The target is a DUF2283 domain-containing protein.

Target sequence: MAKEIVQEEIIEEIFKATPHLLKFPVGKMWIDYDQEADVLYISFKRPQKATDSEMLDNGILLRYIGEELVGITILEASKRSG

Starting nanobody, numbered sequentially along the chain: QVQLVESGGGLVQPGGSLRLSCAASRSISSAIHAGWYRQAPGKERESVASHLSGGNTYYADSVKGRFTISRDNAKNTVYLQMNSLKPEDTAVYYCTTRLDPDTYVSWGQGTQVTVSS

Co-folded model of the target and the binder:
Amino acid sequence: MAKEIVQEEIIEEIFKATPHLLKFPVGKMWIDYDQEADVLYISFKRPQKATDSEMLDNGILLRYIGEELVGITILEASKRSG
Amino acid sequence: QVQLVESGGGLVQPGGSLRLSCAASRSISSAIHAGWYRQAPGKERESVASHLSGGNTYYADSVKGRFTISRDNAKNTVYLQMNSLKPEDTAVYYCTTRLDPDTYVSWGQGTQVTVSS
């Protein structure tokens, strides 16, 4: 992607995403998007080895260590709507 | 890197069953994601079923109740049991796995499933 085009598109998307990101009660997160599988991995702690999991909806999985939420797995991420 | 090889595809009549296998080159028992995807000619690849952390499973609405994903850790193999097959299930089926968010995803080369009378 050309440098100029990337800047314009990314800045607009950052402005849209910022208020939603600020709603998370964490100061750090890591986001890994698997484009081919369309799976979004959000981690709030690294390294992590989750000891428990809870499926909220078909394809949205919460990952825990004890009672601490350490990540979220979202299948079909591009097809989700808020 | 995990190498994946799918097998078990074939030609089957509507209403029939097939069991797909995905053999992994190393242990996938702790993989954060192991799943089946399919792609029909002229269409985008779509999610079919996934095995997730904590024994959780996901199914696309179009296959829910008809397909079952399972795993045999001793054989490093993921299965897709496909029952009540329909012509619209015709596609190349691909297996995928990811051990954790810090590793690369792996894909198999696919196996053809054709549902036709």
């Amino acid at each position: 992607m050309a440098k100029e085009i990337v800047q314009e598109e990314i800045i607009e998307e950052i402005f849209k995403a910022t208020p939603h990101l600020l709603k998370f009660p964490v100061g750090k997160m890591w986001i890994d998007y698997d484009q081919e599988a369309d799976v979004l991995y959000i981690s709030f702690k690294r390294p992590q080895k989750a000891t428990d999991s809870e499926m909220l909806d078909n394809g949205i999985l919460l990952r825990y260590i004890g009672e601490e939420l350490v990540g979220i797995t979202i299948l079909e991420a591009s097809k989700r709507s808020g | 890197q995990v190498q994946l090889v799918e097998s078990g595809g074939g030609l089957v009549q509507p209403g029939g069953s097939l069991r797909l296998s995905c053999a992994a080159s190393r242990s996938i028992s702790s993989a954060i994601h192991a799943g089946w995807y399919r792609q029909a000619p002229g269409k985008e690849r779509e999610s079919v079923a996934s095995h997730l952390s904590g024994g959780n499973t996901y199914y696309a609405d179009s296959v829910k109740g008809r397909f079952t994903i399972s795993r045999d850790n001793a054989k490093n193999t993921v299965y897709l049991q496909m029952n009540s097959l329909k012509p619209e299930d015709t596609a190349v089926y691909y297996c995928t796995t990811r051990l954790d968010p810090d590793t690369y995803v792996s894909w198999g080369q696919g196996t053809q499933v054709t549902v036709s009378s």

All structures and changes in binding described here were predicted, and none were measured.

The first mutant changed S to D at position 30 in the binder's CDR1 and was likely on par with the reference, which was the starting design. Neither side chain held a steady contact with the target, so the new charge apparently had little to act on. The change was not kept.

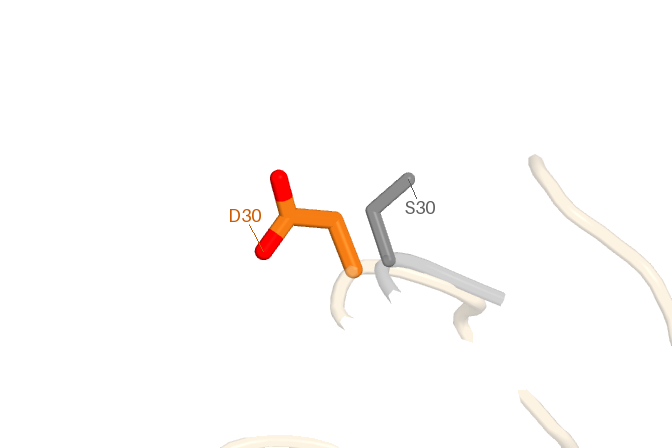
S to D at position 30, with no target residue near enough to draw; in the close-ups, old side chains are gray, new ones orange and target residues blue. The close-ups each come from a single predicted structure, whose polar contacts are dashed; the description keeps to bonds found in a majority of the models.

Introduced together, I to S at position 32, S to G at position 53 and R to S at position 98 produced a large loss in predicted binding. Binder I32 had rested against target Y41 and R63, and binder R98 against the same Y41, while position 53 only grazed the surface. The mutant could not be placed reliably. Shrinking two side chains around Y41 was a plausible cause, though no single change could be blamed.

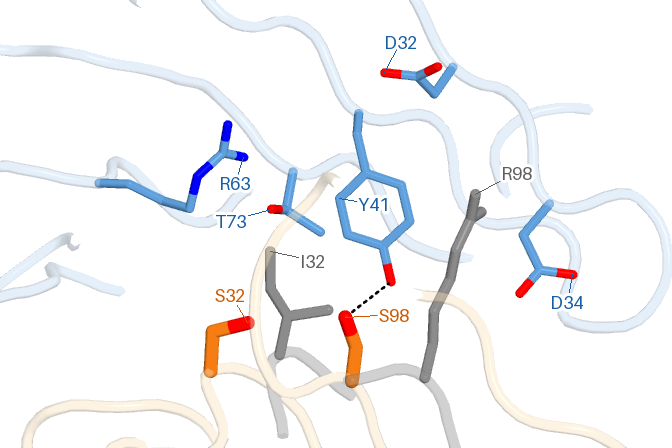
I to S at position 32 and R to S at position 98, with target D32, D34, Y41, R63 and T73.

With L to Q at position 52 and R to K at position 98, predicted binding was far down against the reference, again without a trustworthy pose. Binder L52, in CDR2, had made a hydrophobic contact with target L75, and glutamine is more polar. Lysine kept the charge at 98 but lacked the flat guanidinium group that can lie against a ring such as target Y41. Either change could have been responsible.

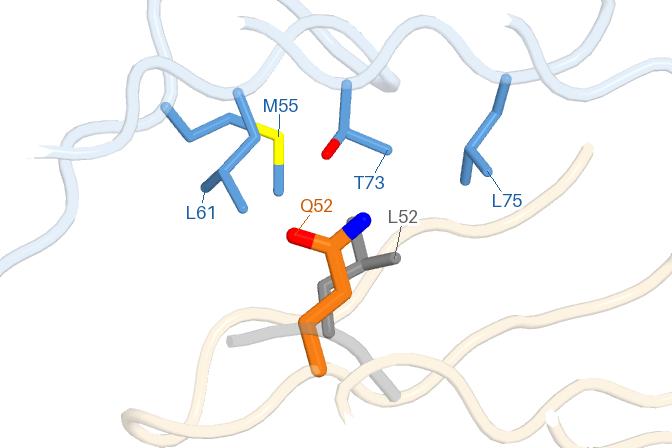
L to Q at position 52, laid onto the earlier design's pose, with target M55, L61, T73 and L75.

Judged against the reference, L to E at position 52 alone made essentially no difference to predicted binding. The glutamate still touched target L75 and also reached L61, presumably through the nonpolar stem of its side chain. That tolerance of a polar residue cast suspicion on the lysine in the previous mutant, without proving the case. The leucine stayed.

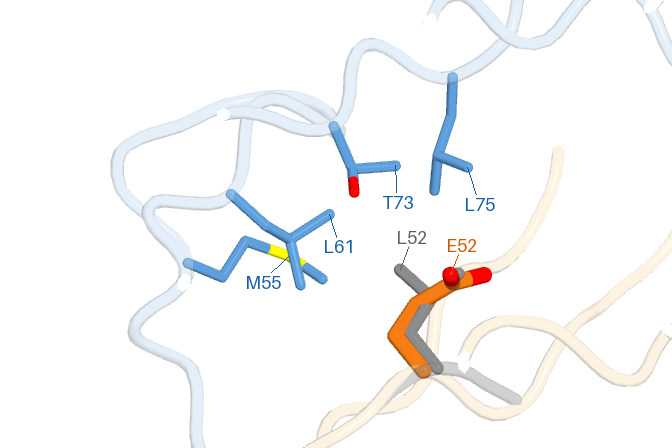
L to E at position 52, with target M55, L61, T73 and L75.

Changing N to K at position 56 in CDR2 gave what was likely a better binder than the reference. The asparagine had simply leaned on target M55 and L61. The lysine gave up M55, kept L61 and hydrogen bonded to both the backbone and the side chain of target S53. Its long chain seemed to suit a spot with a hydrophobic surface and polar partners just beyond. This mutant became the reference.

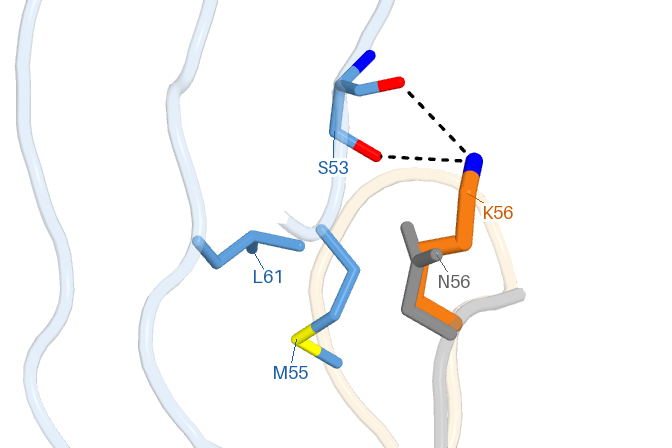
N to K at position 56, with target S53, M55 and L61.

Introduced into that reference, R to M at position 98 in CDR3 produced a large loss in predicted binding. The methionine still lay against target Y41 and also touched target D32, but it brought no positive charge to a patch lined by D32 and D34, which may have been the problem. Elsewhere, binder H33 gained a hydrogen bond to target Y41 and binder R45 a salt bridge to target E36, while contacts with target N58 and E76 disappeared.

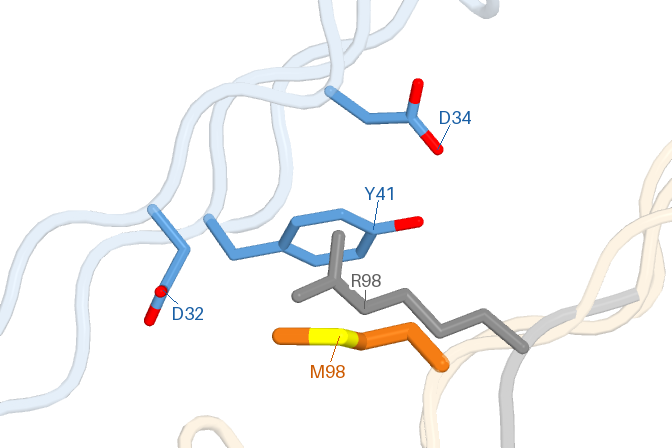
R to M at position 98, with target D32, D34 and Y41.

With K to F at position 56, R to F at position 98 and P to V at position 101, computed binding was down. Binder F56 covered target S53, M55 and L61 but could not make the lysine's hydrogen bonds. F98, like the methionine, sat uncharged against target D32 and Y41, and V101 had no lasting contact. Framework Y37 also lost its hydrogen bond to the backbone of target A37. The loss could not be divided among the changes.

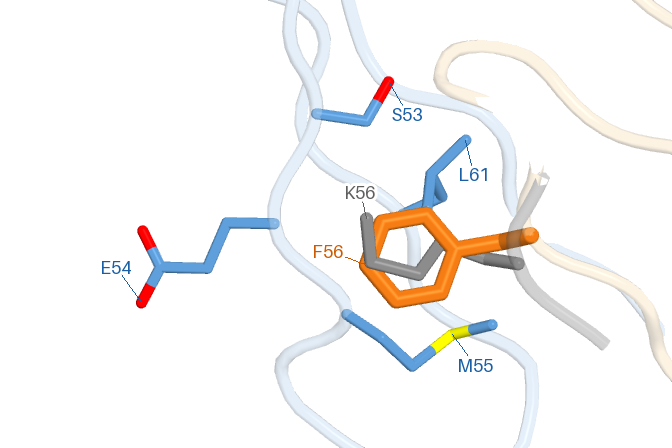
K to F at position 56, with target S53, E54, M55 and L61.

Judged against the reference, S to D at position 30, H to F at position 33 and V to S at position 105 together improved predicted binding. Binder H33 had only skimmed the target, whereas F33 settled against hydrophobic V39 and L75. Binder S105 replaced the valine's nonpolar contact with target D34 by a hydrogen bond, a more natural match for a carboxylate. D30 just brushed target K49 and had been neutral alone, so the other two changes were the likelier contributors. All three went into the new reference.

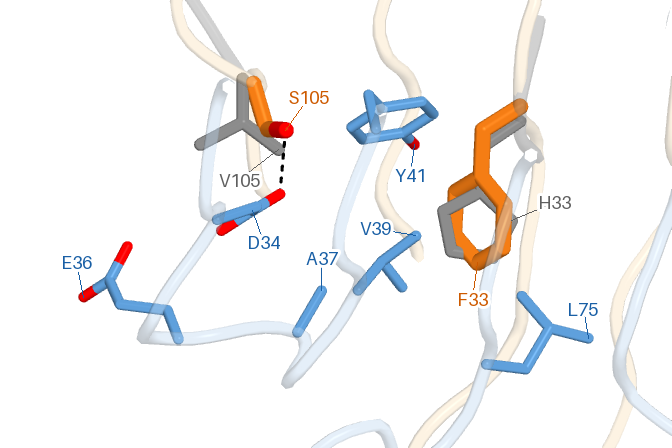
H to F at position 33 and V to S at position 105, with target D34, E36, A37, V39, Y41 and L75.

Changing D to L at position 30 gave what was likely a much poorer binder. The faint contact with target K49 vanished, and the leucine found no replacement. That hardly explained so large a drop, since serine had done as well as aspartate earlier. A hydrophobic side chain may simply have been a bad fit for this part of the loop.

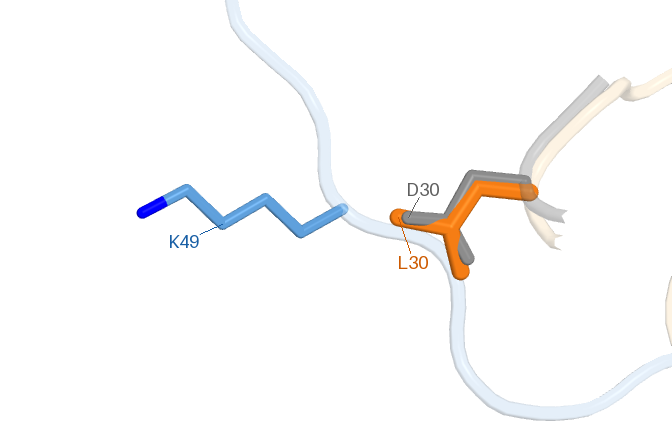
D to L at position 30, with target K49.

Introduced alone, F to A at position 33 produced a large loss in predicted binding, and the model no longer settled on a dependable pose. A methyl group could hardly fill the space the ring had occupied against target V39 and L75, which suggested that this position needed some bulk.

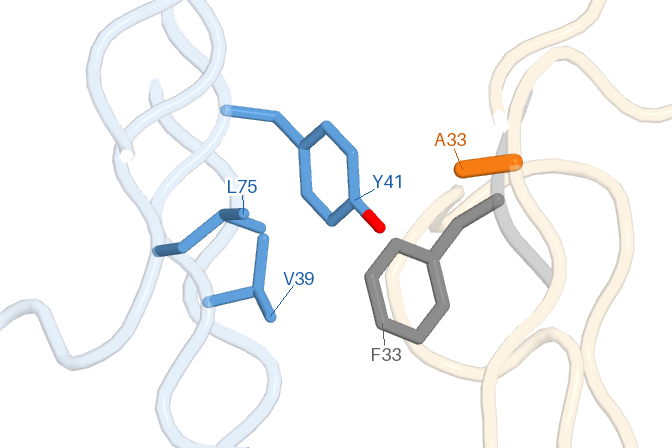
F to A at position 33, laid onto the earlier design's pose, with target V39, Y41 and L75.

With F to P at position 33, G to Y at position 54 and P to A at position 101, predicted binding was sharply down and the pose was uncertain. The mutant removed the ring from target V39 and L75, put a large residue where glycine had skirted target S53, and replaced a proline that had rested on target Y41. Given the alanine result, position 33 might have been enough, but all three changes could also have altered the backbone.

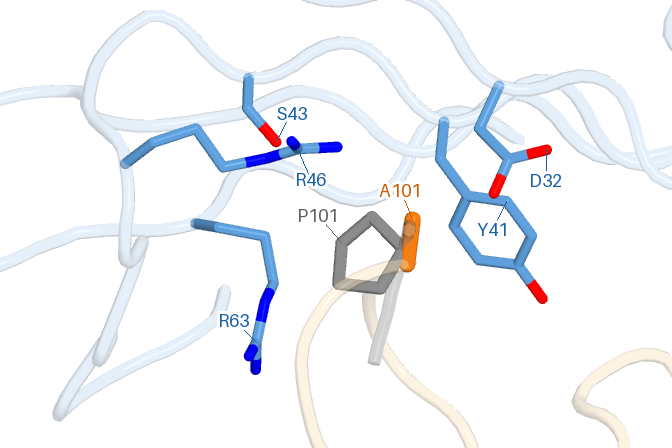
P to A at position 101, with target D32, Y41, S43, R46 and R63.

Judged against the reference, Y to H at position 58 left predicted binding about the same. The binder's tyrosine had spread across target N58, G59, L75 and E76, with a hydrogen bond to E76. Histidine retained only L75, so the other contacts were apparently worth less than they looked. The tyrosine was kept.

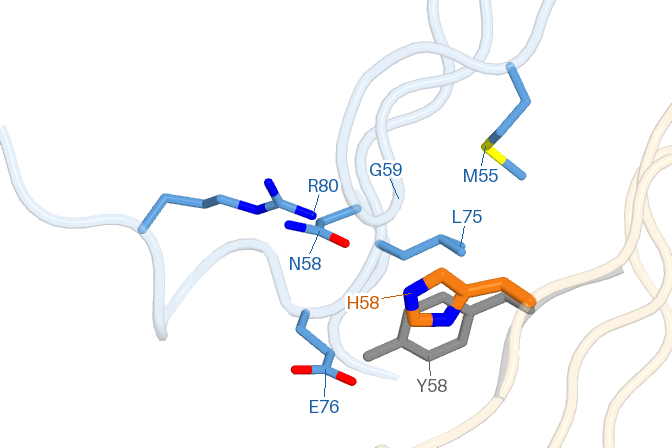
Y to H at position 58, with target M55, N58, G59, L75, E76 and R80.

Changing D to K at position 30, S to F at position 53 and Y to D at position 58 gave what was likely a far poorer binder. Binder D58 touched target M55 and L75 but put a negative charge near target E76, and K30 made no steady contact. Binder F53 kept its backbone hydrogen bond to target S53 and added contacts with target A50 and D52. Meanwhile binder R98 lost a salt bridge it had formed with target D34, and binder I32 and P101 came off target R63 and Y41, respectively. Repulsion at 58 was one plausible contributor.

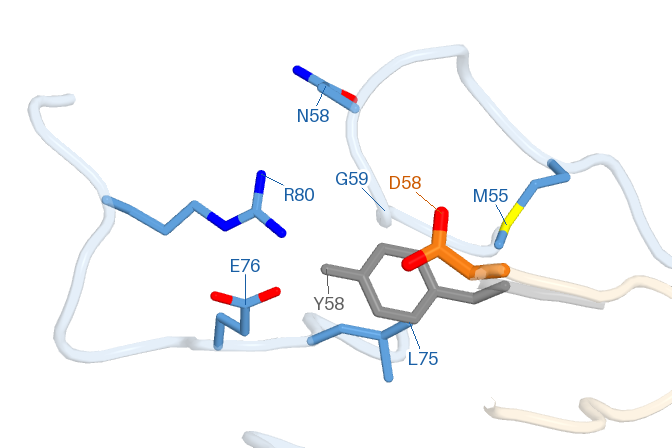
Y to D at position 58, with target M55, N58, G59, L75, E76 and R80.

Introduced together, Y to F at position 59, D to S at position 102 and S to I at position 105 produced a loss in predicted binding. Position 59 had been barely involved. Binder S102 gave up the aspartate's salt bridge with target R46, and I105 pressed a hydrocarbon against target D34 where serine had hydrogen bonded. Either lost polar interaction could have mattered.

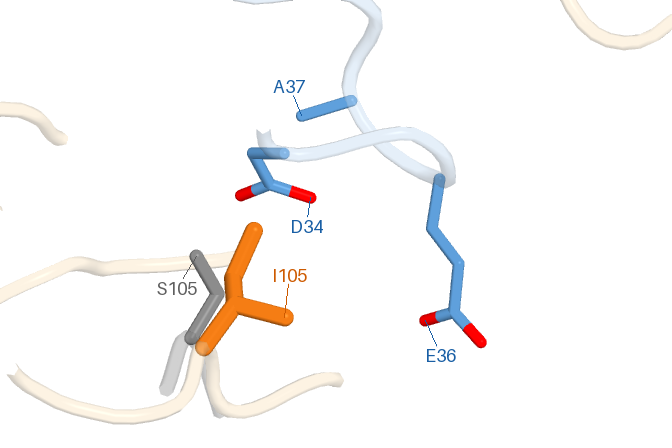
S to I at position 105, with target D34, E36 and A37.

With F to L at position 33 and D to T at position 102, predicted binding was up. Binder L33 kept target L75 but not V39, and T102 lay against target R46 without a salt bridge, so neither the ring nor that charge pair seemed essential. Elsewhere, binder S53 reached target R63, P101 reached target D32, and the backbone of Y59 hydrogen bonded to target N58, while binder Y58 let go of target E76. The gain may have come from this overall fit, and neither change was isolated. This mutant became the reference.

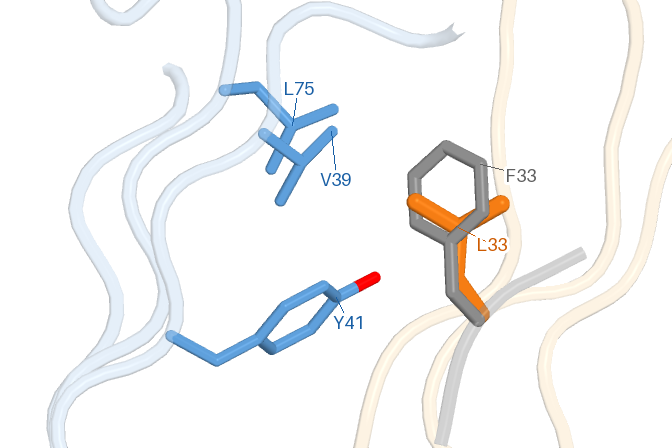
F to L at position 33, with target V39, Y41 and L75.

Judged against that reference, I to R at position 32 diminished predicted binding. The isoleucine had packed against target Y41 and R63. The arginine kept Y41 but set its positive charge beside R63, where repulsion was a reasonable explanation. Also lost were a salt bridge the reference made between binder D30 and target K49, binder S53's contact with R63, and one hydrogen bond from binder K56 to target S53.

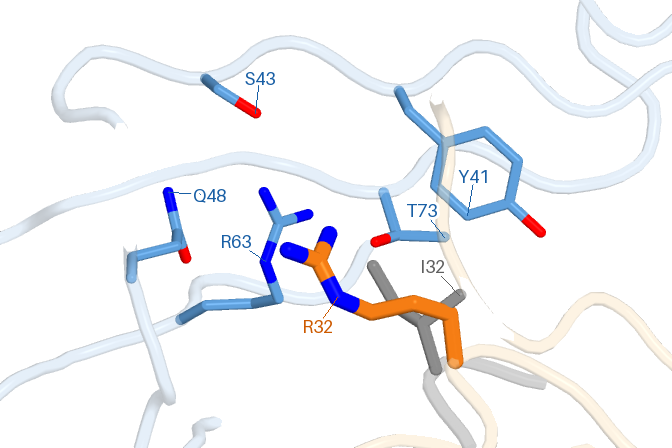
I to R at position 32, with target Y41, S43, Q48, R63 and T73.

Changing L to I at position 33, S to N at position 50 and L to R at position 52 gave what was likely a much poorer binder, in a shifted pose. Binder I33 and N50 both touched target L75. R52, however, abandoned target L61 and L75 to hydrogen bond with target S53 and the backbone of T51, and the salt bridge to target K49 broke. Glutamate had stayed on those leucines, so leaving them may have mattered more than polarity, although the other changes could have contributed.

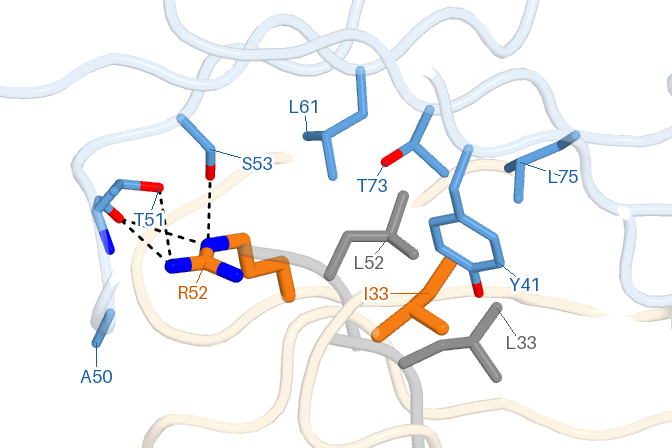
L to R at position 52 and L to I at position 33, with target Y41, A50, T51, S53, L61, T73 and L75.

Introduced into the reference, Y to R at position 59 produced no net change in predicted binding. This position hydrogen bonded to target N58 through its backbone, which arginine did too. Binder Y58 regained its hydrogen bond to target E76 without evident benefit, and the reference stood.

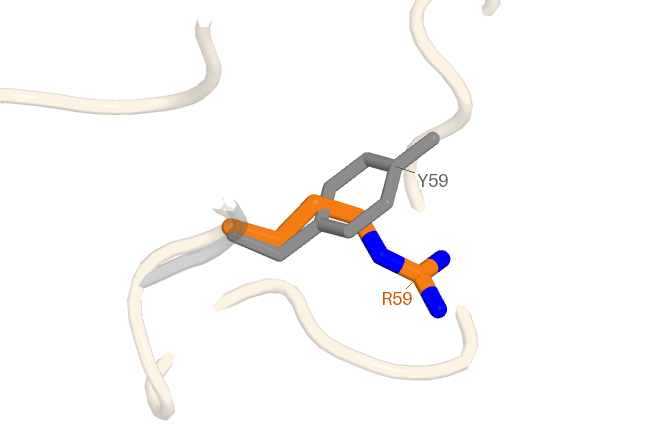
Y to R at position 59, with no target residue near enough to draw.

With Y to F at position 59 alone, predicted binding was flat. The backbone bond to target N58 persisted, and binder Y58 again bonded to target E76. The side chain at 59 seemed to matter little, which pointed to positions 102 and 105 in the earlier triple mutant containing this change. It was not kept.

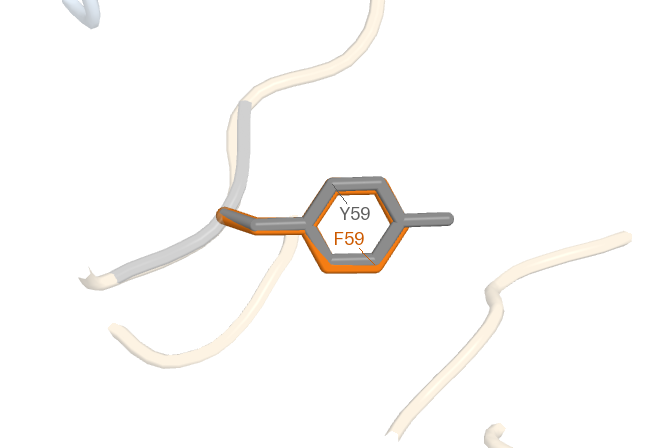
Y to F at position 59, with no target residue near enough to draw.

The best design overall carried D30, L33, K56, T102 and S105. It had a confidently modelled interface and was predicted to bind far better than the starting nanobody.

Final sequence: QVQLVESGGGLVQPGGSLRLSCAASRSISDAILAGWYRQAPGKERESVASHLSGGKTYYADSVKGRFTISRDNAKNTVYLQMNSLKPEDTAVYYCTTRLDPTTYSSWGQGTQVTVSS

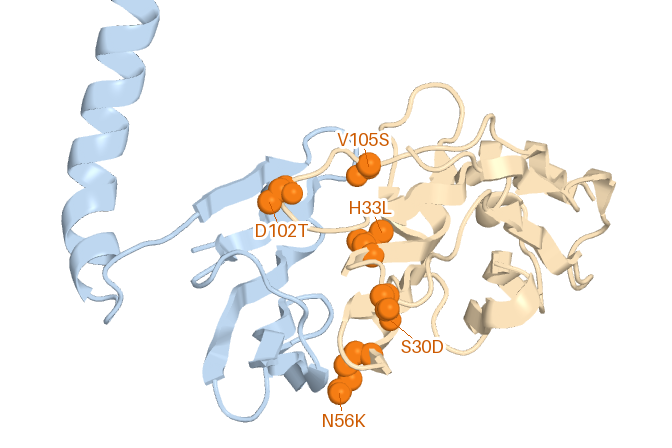
The whole final complex, with the target pale blue, the binder pale orange and the side chains that differ from the start as orange spheres.

Taken together, the predictions favored a binder that covered target Y41, L61 and L75 and met the surrounding polar residues with suitable partners. On the binder, that meant isoleucine at 32 against target Y41 and R63, a sizeable hydrophobic residue at 33 against target L75, and a side chain at 52 that stayed on the target's leucines. Arginine at 98 lay on target Y41 and paired with D34, and every mutant replacing it fared worse. Lysine at 56 gave the one gain traced to a single change, probably by hydrogen bonding to target S53.

The favored design also had serine at 105 for target D34 and aspartate at 30 near target K49, though neither was shown to help alone. Framework Y37 and W107 held target A37 and E36 but were never varied. Binder position 59 was permissive, 58 accepted either ring tried, and 102 did not need a charge. The predictions argued against losing R98, shrinking 33 to alanine, placing leucine at 30 and putting a positive charge beside target R63. Less certainly, they disfavored a negative charge beside target E76 and an arginine at 52.